Designing a minibinder for a DUF5130 family protein

The site on this DUF5130 family protein mixes charged, polar and hydrophobic groups across helices and strands. A binder, here one of 81 residues, must displace water from that surface and compensate for the interactions the water supplied. All structures and binding outcomes below are computed predictions, and none comes from an assay.

Target sequence: MLAGDSLTTDDVERIEVTVARERARCGVDFSVYVGALEQGRDTALALHAELGEAADDAVLVAVDPGARSTEIVTGAKARRWVDDRACALAALAMISSLSGGDLVGGICHGLTTLGDQARHPQALHTDQP

Starting binder: SPSRYPYARISWDDVEAARALAAKAKAILEEEEEPGEVSLEGASKEKIESFARFLRDNFNLDYEIRQEGDEFVVELRRRPQ

Folding the sequences together gives this model.
Amino acid sequence: MLAGDSLTTDDVERIEVTVARERARCGVDFSVYVGALEQGRDTALALHAELGEAADDAVLVAVDPGARSTEIVTGAKARRWVDDRACALAALAMISSLSGGDLVGGICHGLTTLGDQARHPQALHTDQP
Amino acid sequence: SPSRYPYARISWDDVEAARALAAKAKAILEEEEEPGEVSLEGASKEKIESFARFLRDNFNLDYEIRQEGDEFVVELRRRPQ
């Protein structure tokens, strides 16, 4: 889910392409929110819960550019694949770009880091190691 | 109940400190450098330490903060496993 008040159509597409790629790589549903997180973590948790039945399988990446804060929330089932360390590494990776004013680059870097750090099942089973 | 879900939270409201500390932490975690030091002018100790604690709690990086004149110097290093 994207809240794109400050994002162009091209920006949204870049993020959505990255989400789709990382889902294909690691099997985790990523959702992105850009906008106010007025109560910080509590707002991010509420946004994650609004994913409804999909929430347990989803990782929400929320960025509040105005408050200069990032929240990453993992659903209960998604936690199998994306742990607190993966989320912390992704948040850290985002800061270099976000601090330089590259909002979309920061978000995409965070998503790529989450995909890199995820413990995903082997996507293909083969008889050949 | 919401407090039981794992997540990461980070603030970069001091842009220079956040950028500098994040870059140094990445270099250490990627084994390109250790230990590492960052000198921060004009940053508040509270904001520096908040970010440093995030690094400590989430990446097993020890930190020390010392004041040298009008600067804070932050040393980061990996903690032994």
């Amino acid at each position: 889910m994207l809240a794109g008040d400050s994002l162009t159509t091209d920006d949204v597409e870049r993020i959505e392409v990255t989400v789709a790629r990382e889902r294909a790589r690691c099997g985790v549903d990523f959702s992105v929110y850009v906008g106010a997180l007025e109560q910080g973590r509590d707002t991010a948790l509420a946004l994650h819960a609004e994913l409804g039945e999909a929430a347990d399988d989803a990782v929400l990446v929320a960025v509040d550019p105005g408050a200069r804060s990032t929240e990453i929330v993992t659903g209960a089932k998604a936690r199998r694949w994306v742990d607190d360390r993966a989320c912390a590494l992704a948040a850290l990776a985002m800061i270099s770009s976000l601090s330089g004013g590259d909002l979309v680059g920061g978000i995409c870097h965070g998503l790529t880091t989450l995909g890199d750090q995820a413990r995903h099942p082997q996507a293909l089973h083969t008889d050949q190691p | 109940s919401p407090s039981r879900y794992p997540y990461a939270r980070i603030s970069w409201d001091d842009v220079e400190a956040a950028r500098a500390l994040a870059a140094k932490a990445k270099a250490i975690l990627e084994e390109e450098e250790e230990p590492g030091e960052v000198s921060l002018e004009g940053a508040s100790k509270e904001k520096i330490e908040s970010f440093a604690r995030f690094l400590r709690d989430n990446f097993n990086l020890d930190y020390e903060i010392r004041q040298e004149g009008d600067e804070f110097v932050v040393e980061l290093r990996r903690r032994p496993q």

Each round makes substitutions in the best binder so far, called the incumbent, and is judged against it.

1. What does L29M do in the binder's first helix? The starting design has no reliable placement on the target, so Leu29 has no assignable contacts. The variant ranks about the same and is set aside. Its placement stays uncertain with the more flexible methionine.

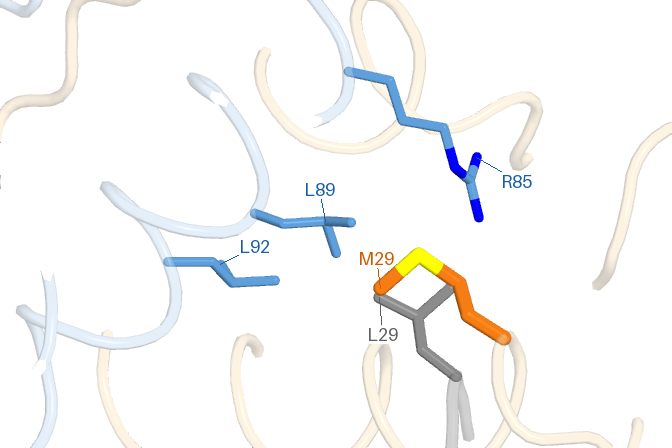
L29M near target Arg85, Leu89 and Leu92, with the old side chain gray, the new one orange and target residues blue. The close-ups each come from a single predicted structure, whose polar contacts are dashed; the text follows the consensus of the predictions, so the two can differ.

2. How does S3F fare, replacing a loop serine whose partners are likewise unknown? Predicted affinity holds level, and Ser3 stays. The added aromatic ring brings no definite binding mode.

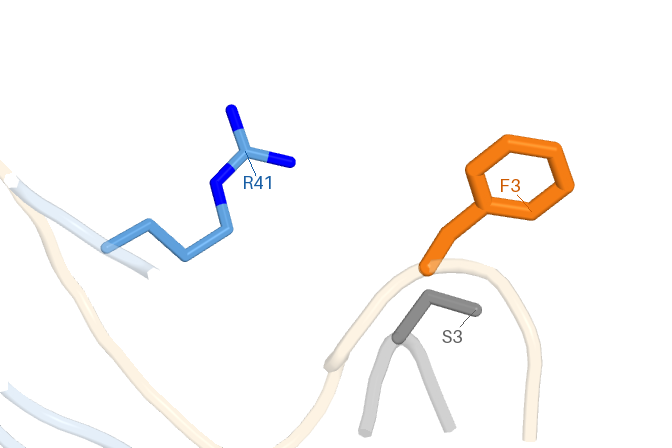
S3F beside target Arg41.

3. What follows when R9M removes a charge from the binder's first strand, where Arg9 has no defined partner? The ranking is essentially unchanged, so arginine remains. Docking is still too uncertain to interpret.

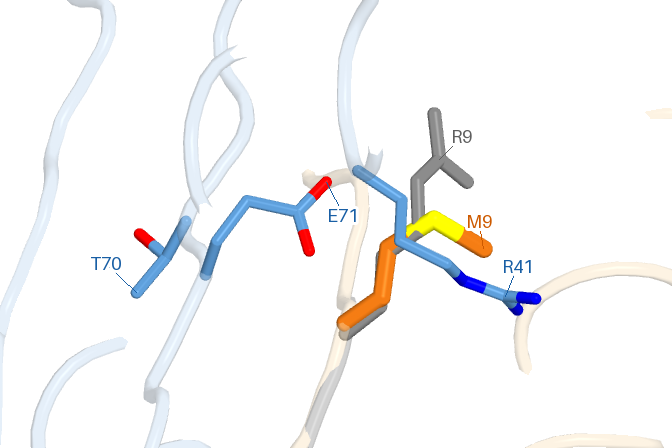
R9M with target Arg41, Thr70 and Glu71.

4. Does Y7H matter, at a loop tyrosine with no established contacts? The design ranks alongside the incumbent and is not kept. His7 rests against target Arg41 and hydrogen-bonds to it, without evident benefit.

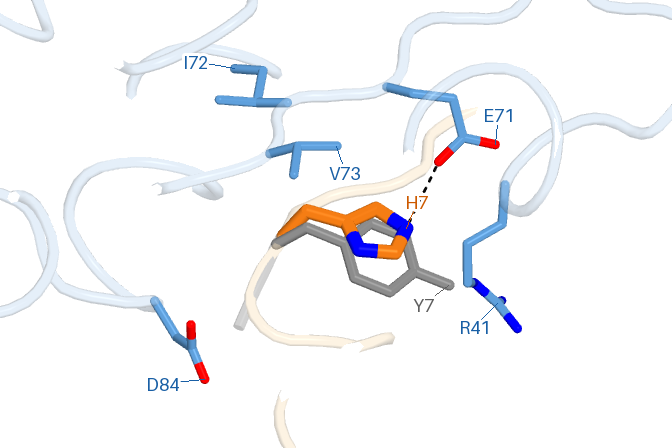
Y7H among target Arg41, Ile72 and Asp84.

5. What comes of V15A, trimming a first-helix valine whose contacts are unresolved? The design ranks better and becomes the incumbent. Ala15 sits against target Ser99, and the binder now has a definable interface. A methyl group probably permits a closer approach than branched valine, and alanine also favors helices.

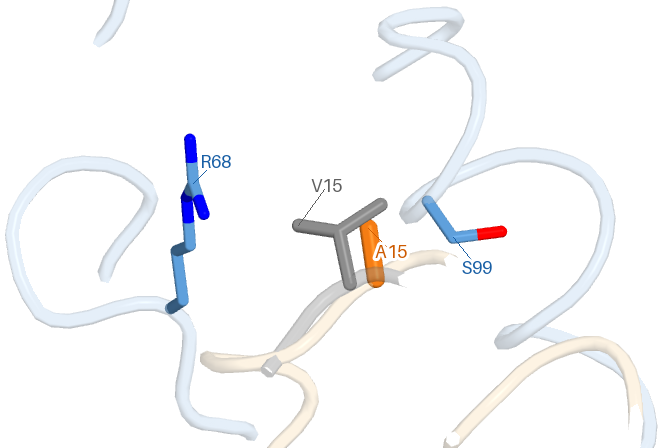
V15A with target Arg68 and Ser99.

6. How does F51Y affect the second helix, where binder Phe51 lies against target Leu92 and Ile95? The modelled interface deteriorates, and phenylalanine stays. Tyr51 keeps no consistent target contact, while contacts around binder residues 6 to 8 rearrange. The hydroxyl is probably costly to bury against side chains that cannot hydrogen-bond to it.

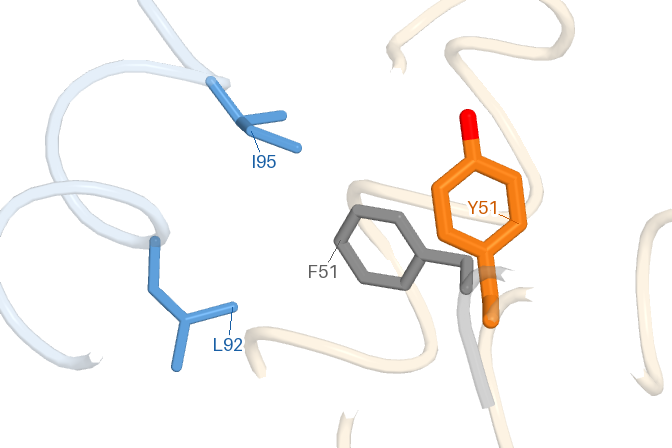
F51Y beside target Leu92 and Ile95.

7. What happens with P6I+A22I? Binder Pro6, in a loop, touches target Arg41, Leu45 and Val73, while first-helix Ala22 meets target Leu92 and Ile95. Predicted affinity falls, and the pair is dropped. The binder can no longer be placed reliably, and this round alone cannot say which isoleucine is responsible.

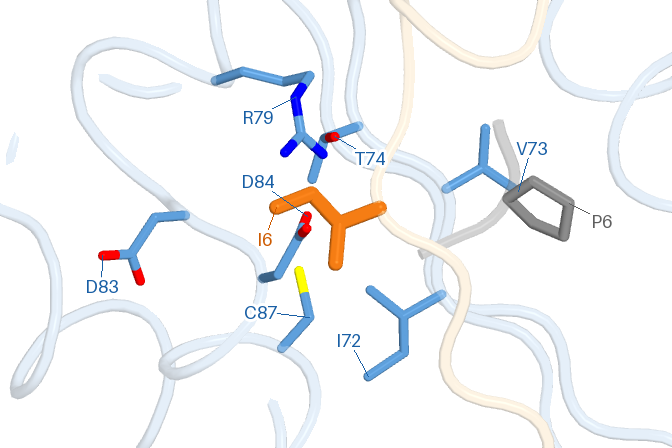
P6I, with the variant laid onto the earlier design's pose, near target Val73, Thr74 and Arg79.

8. What does A22I do alone, at the alanine facing target Leu92 and Ile95? It ranks worse, so Ala22 is retained. Docking again becomes uncertain, plausibly because isoleucine overfills a space suited to a methyl group. This substitution could explain the previous result, leaving the effect of P6I unknown.

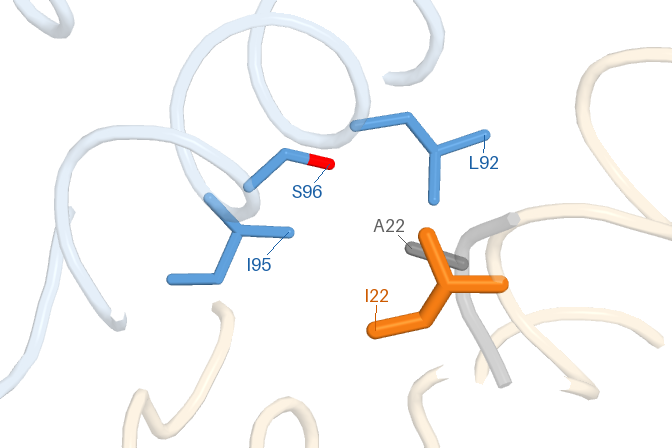
A22I with target Leu92, Ile95 and Ser96.

9. How does the loop respond to D13L, where binder Asp13 makes a backbone hydrogen bond to target Arg68? Predicted affinity falls, and the incumbent stands. No dependable binding mode remains. Leucine offers the same backbone groups, which suggests that aspartate's short, charged side chain matters near the arginine or helps shape the loop.

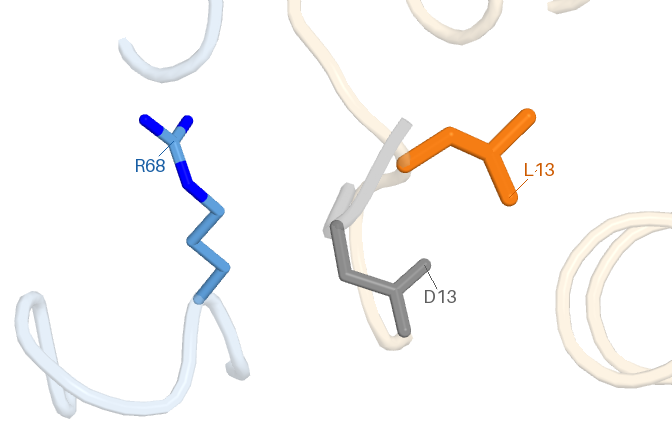
D13L beside target Arg68.

10. What is the effect of Y5S, at a loop tyrosine with a backbone hydrogen bond to target Arg41? The ranking barely moves, and Tyr5 stays. Ser5 hydrogen-bonds to the backbone of target Thr74, and binder Leu55 reaches target Leu92, but binder Tyr7 loses its backbone pairing with target Ile72. These changes may cancel.

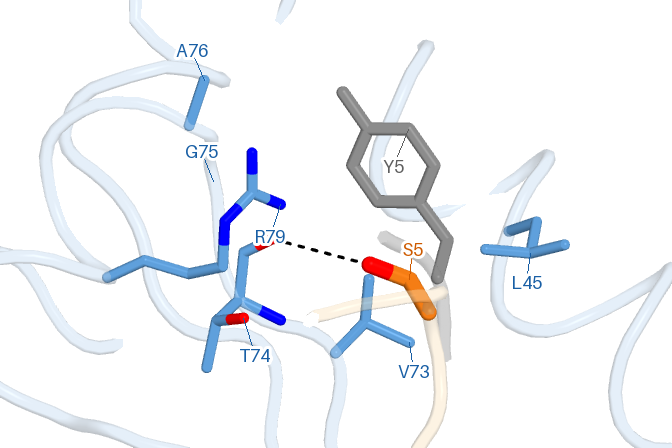
Y5S near target Leu45, Thr74 and Arg79.

11. What about R19K+F59L? First-helix Arg19 only grazes target Ile95, Ser96, Ser99 and Gly100, while second-helix Phe59 covers target Ala88, Leu89 and Leu92. Predicted affinity rises sharply, and both substitutions enter the incumbent. Lys19 remains peripheral, and Leu59 keeps the phenylalanine's partners. Elsewhere, binder Ile10 gains target Ala91 and binder Asp13 forms a salt bridge with target Arg68, though some contacts with target Ile72 disappear. Smaller side chains may let the binder settle more snugly, but neither substitution can be credited separately.

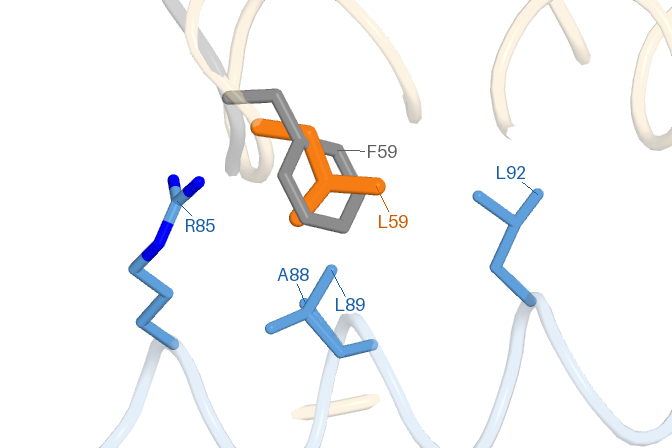
F59L with target Ala88, Leu89 and Leu92.

12. Where does D13E+F54I lead? Binder Asp13 lies against target Arg68 in a salt bridge, and second-helix Phe54 touches target Ala88. The design ranks far worse and is discarded. Its placement becomes unreliable despite conserved charge and hydrophobic character. Glutamate's extra length, isoleucine's branched shape, or both could be responsible.

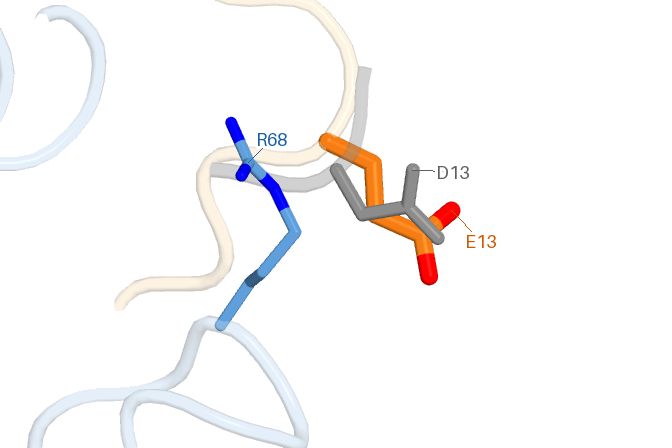
D13E beside target Arg68.

13. What results from Y7G, removing a loop side chain that only brushes target Arg41, Ile72, Thr74, Asp84 and Cys87? The modelled interface improves, and the substitution is carried forward. New backbone hydrogen bonds link binder Gly7 to target Asp84 and binder Ala8 to target Arg41, while binder Ile10 settles against target Thr70. Since histidine made little difference in the starting design, the gain may come from losing the ring altogether and freeing the backbone.

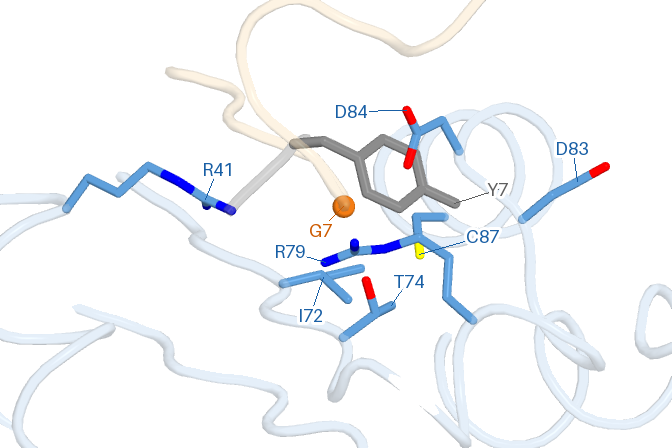
Y7G among target Arg41, Ile72, Asp84 and Cys87.

14. How does I10V+K47E compare? In the binder's strand, Ile10 pairs with the backbone of target Thr70 and contacts target Thr70, Ala91 and Ile95; second-helix Lys47 has no persistent target partner. The variant ranks worse and is not adopted. Val10 keeps the backbone bond but packs only against Ile95, and binder Asp13 trades its salt bridge with target Arg68 for a backbone hydrogen bond. Reduced packing at position 10 may outweigh contacts gained elsewhere, although the charge reversal could also contribute.

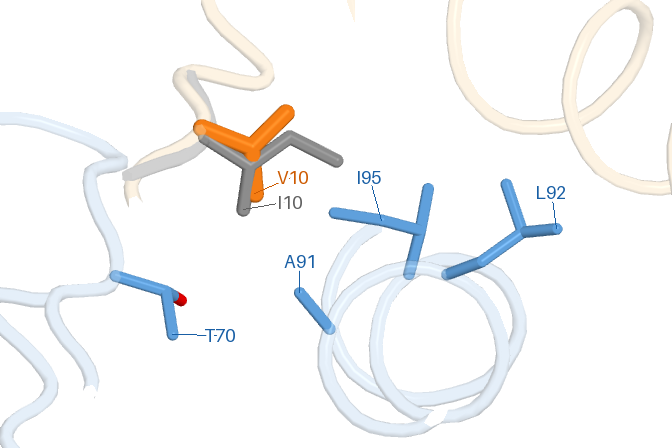
I10V with target Thr70, Ala91 and Ile95.

15. What does D13P do to the loop, where binder Asp13 holds its salt bridge with target Arg68? Predicted affinity falls steeply, so aspartate stays. Pro13 hardly reaches the arginine. Some contacts appear elsewhere, but binder Ile10 and Ala22 lose packing against target Thr70 and Leu92, respectively. Losing the charge and constraining the backbone probably both contribute.

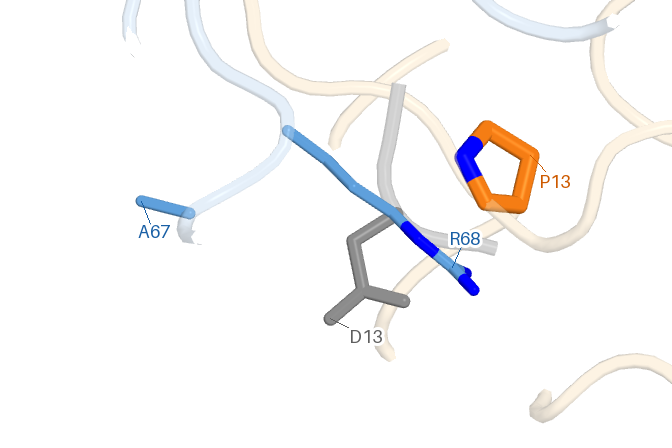
D13P near target Ala67 and Arg68.

16. How does the strand take A8G? Binder Ala8 pairs with the backbone of target Ile72, makes a backbone hydrogen bond to target Arg41 and touches target Cys87. The modelled interface deteriorates severely, and alanine is kept. Gly8 merely skims target Arg41 and Glu71, and binder Pro6, Gly7 and Ile10 also lose contacts. Glycine probably loosens the strand as well as removing the methyl group.

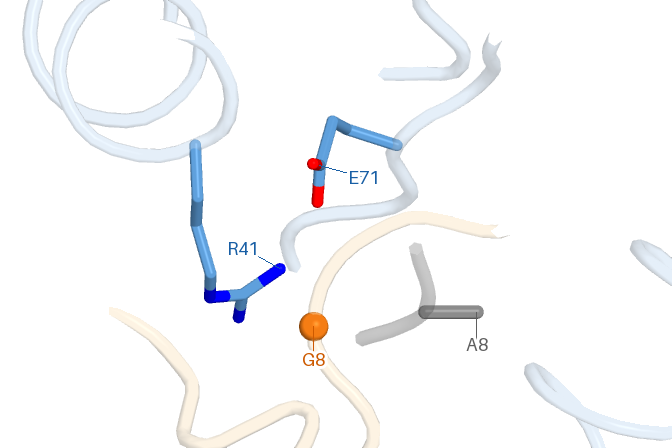
A8G, with the old binder laid onto the new pose, near target Arg41 and Glu71.

The best design is the incumbent from round 13, carrying Y7G+V15A+R19K+F59L. It ranks far better than the start, and its interface is predicted with confidence.

Final binder: SPSRYPGARISWDDAEAAKALAAKAKAILEEEEEPGEVSLEGASKEKIESFARFLRDNLNLDYEIRQEGDEFVVELRRRPQ

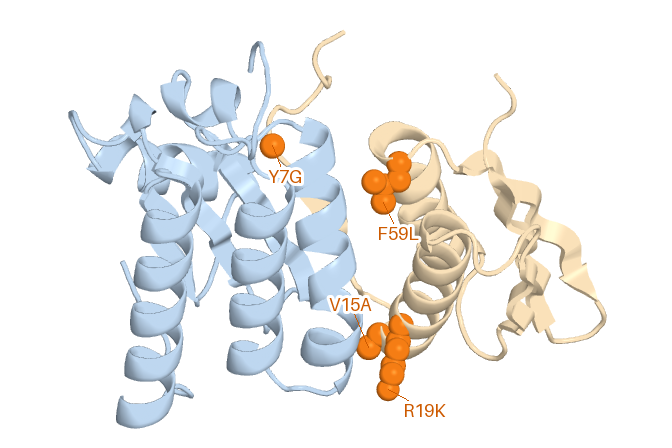
The whole final complex, with the target pale blue, the binder pale orange and side chains that differ from the start as orange spheres.

The predictions favor a binder that pairs its backbone with the target's and covers the neighboring hydrophobic helix. Binder Ala8, Ile10 and Trp12 pair with target Ile72, Thr70 and Arg68, respectively. Their side chains also reach the helix, with Trp12 meeting target Ile95, Leu98 and Ser99. Salt bridges join binder Arg9 to target Glu71 and binder Asp13 to target Arg68. Trp12 is never varied, and Arg9 only before a clear interface emerges, so their value is inferred from contacts.

Over target Ala88, Leu89, Leu92 and Ile95, the favored binder surface is nonpolar and closely sized: Ala22, Phe51, Phe54 and Leu59, the last tested only together with Lys19. Small residues suit the close approaches, with glycine at binder position 7 and alanine at 15.

The predictions disfavor glycine at binder position 8, isoleucine's bulk at 22, a hydroxyl on the ring at 51, and leucine or proline in place of Asp13. D13E+F54I and I10V+K47E are also best avoided, though the evidence applies only to each pair as a whole.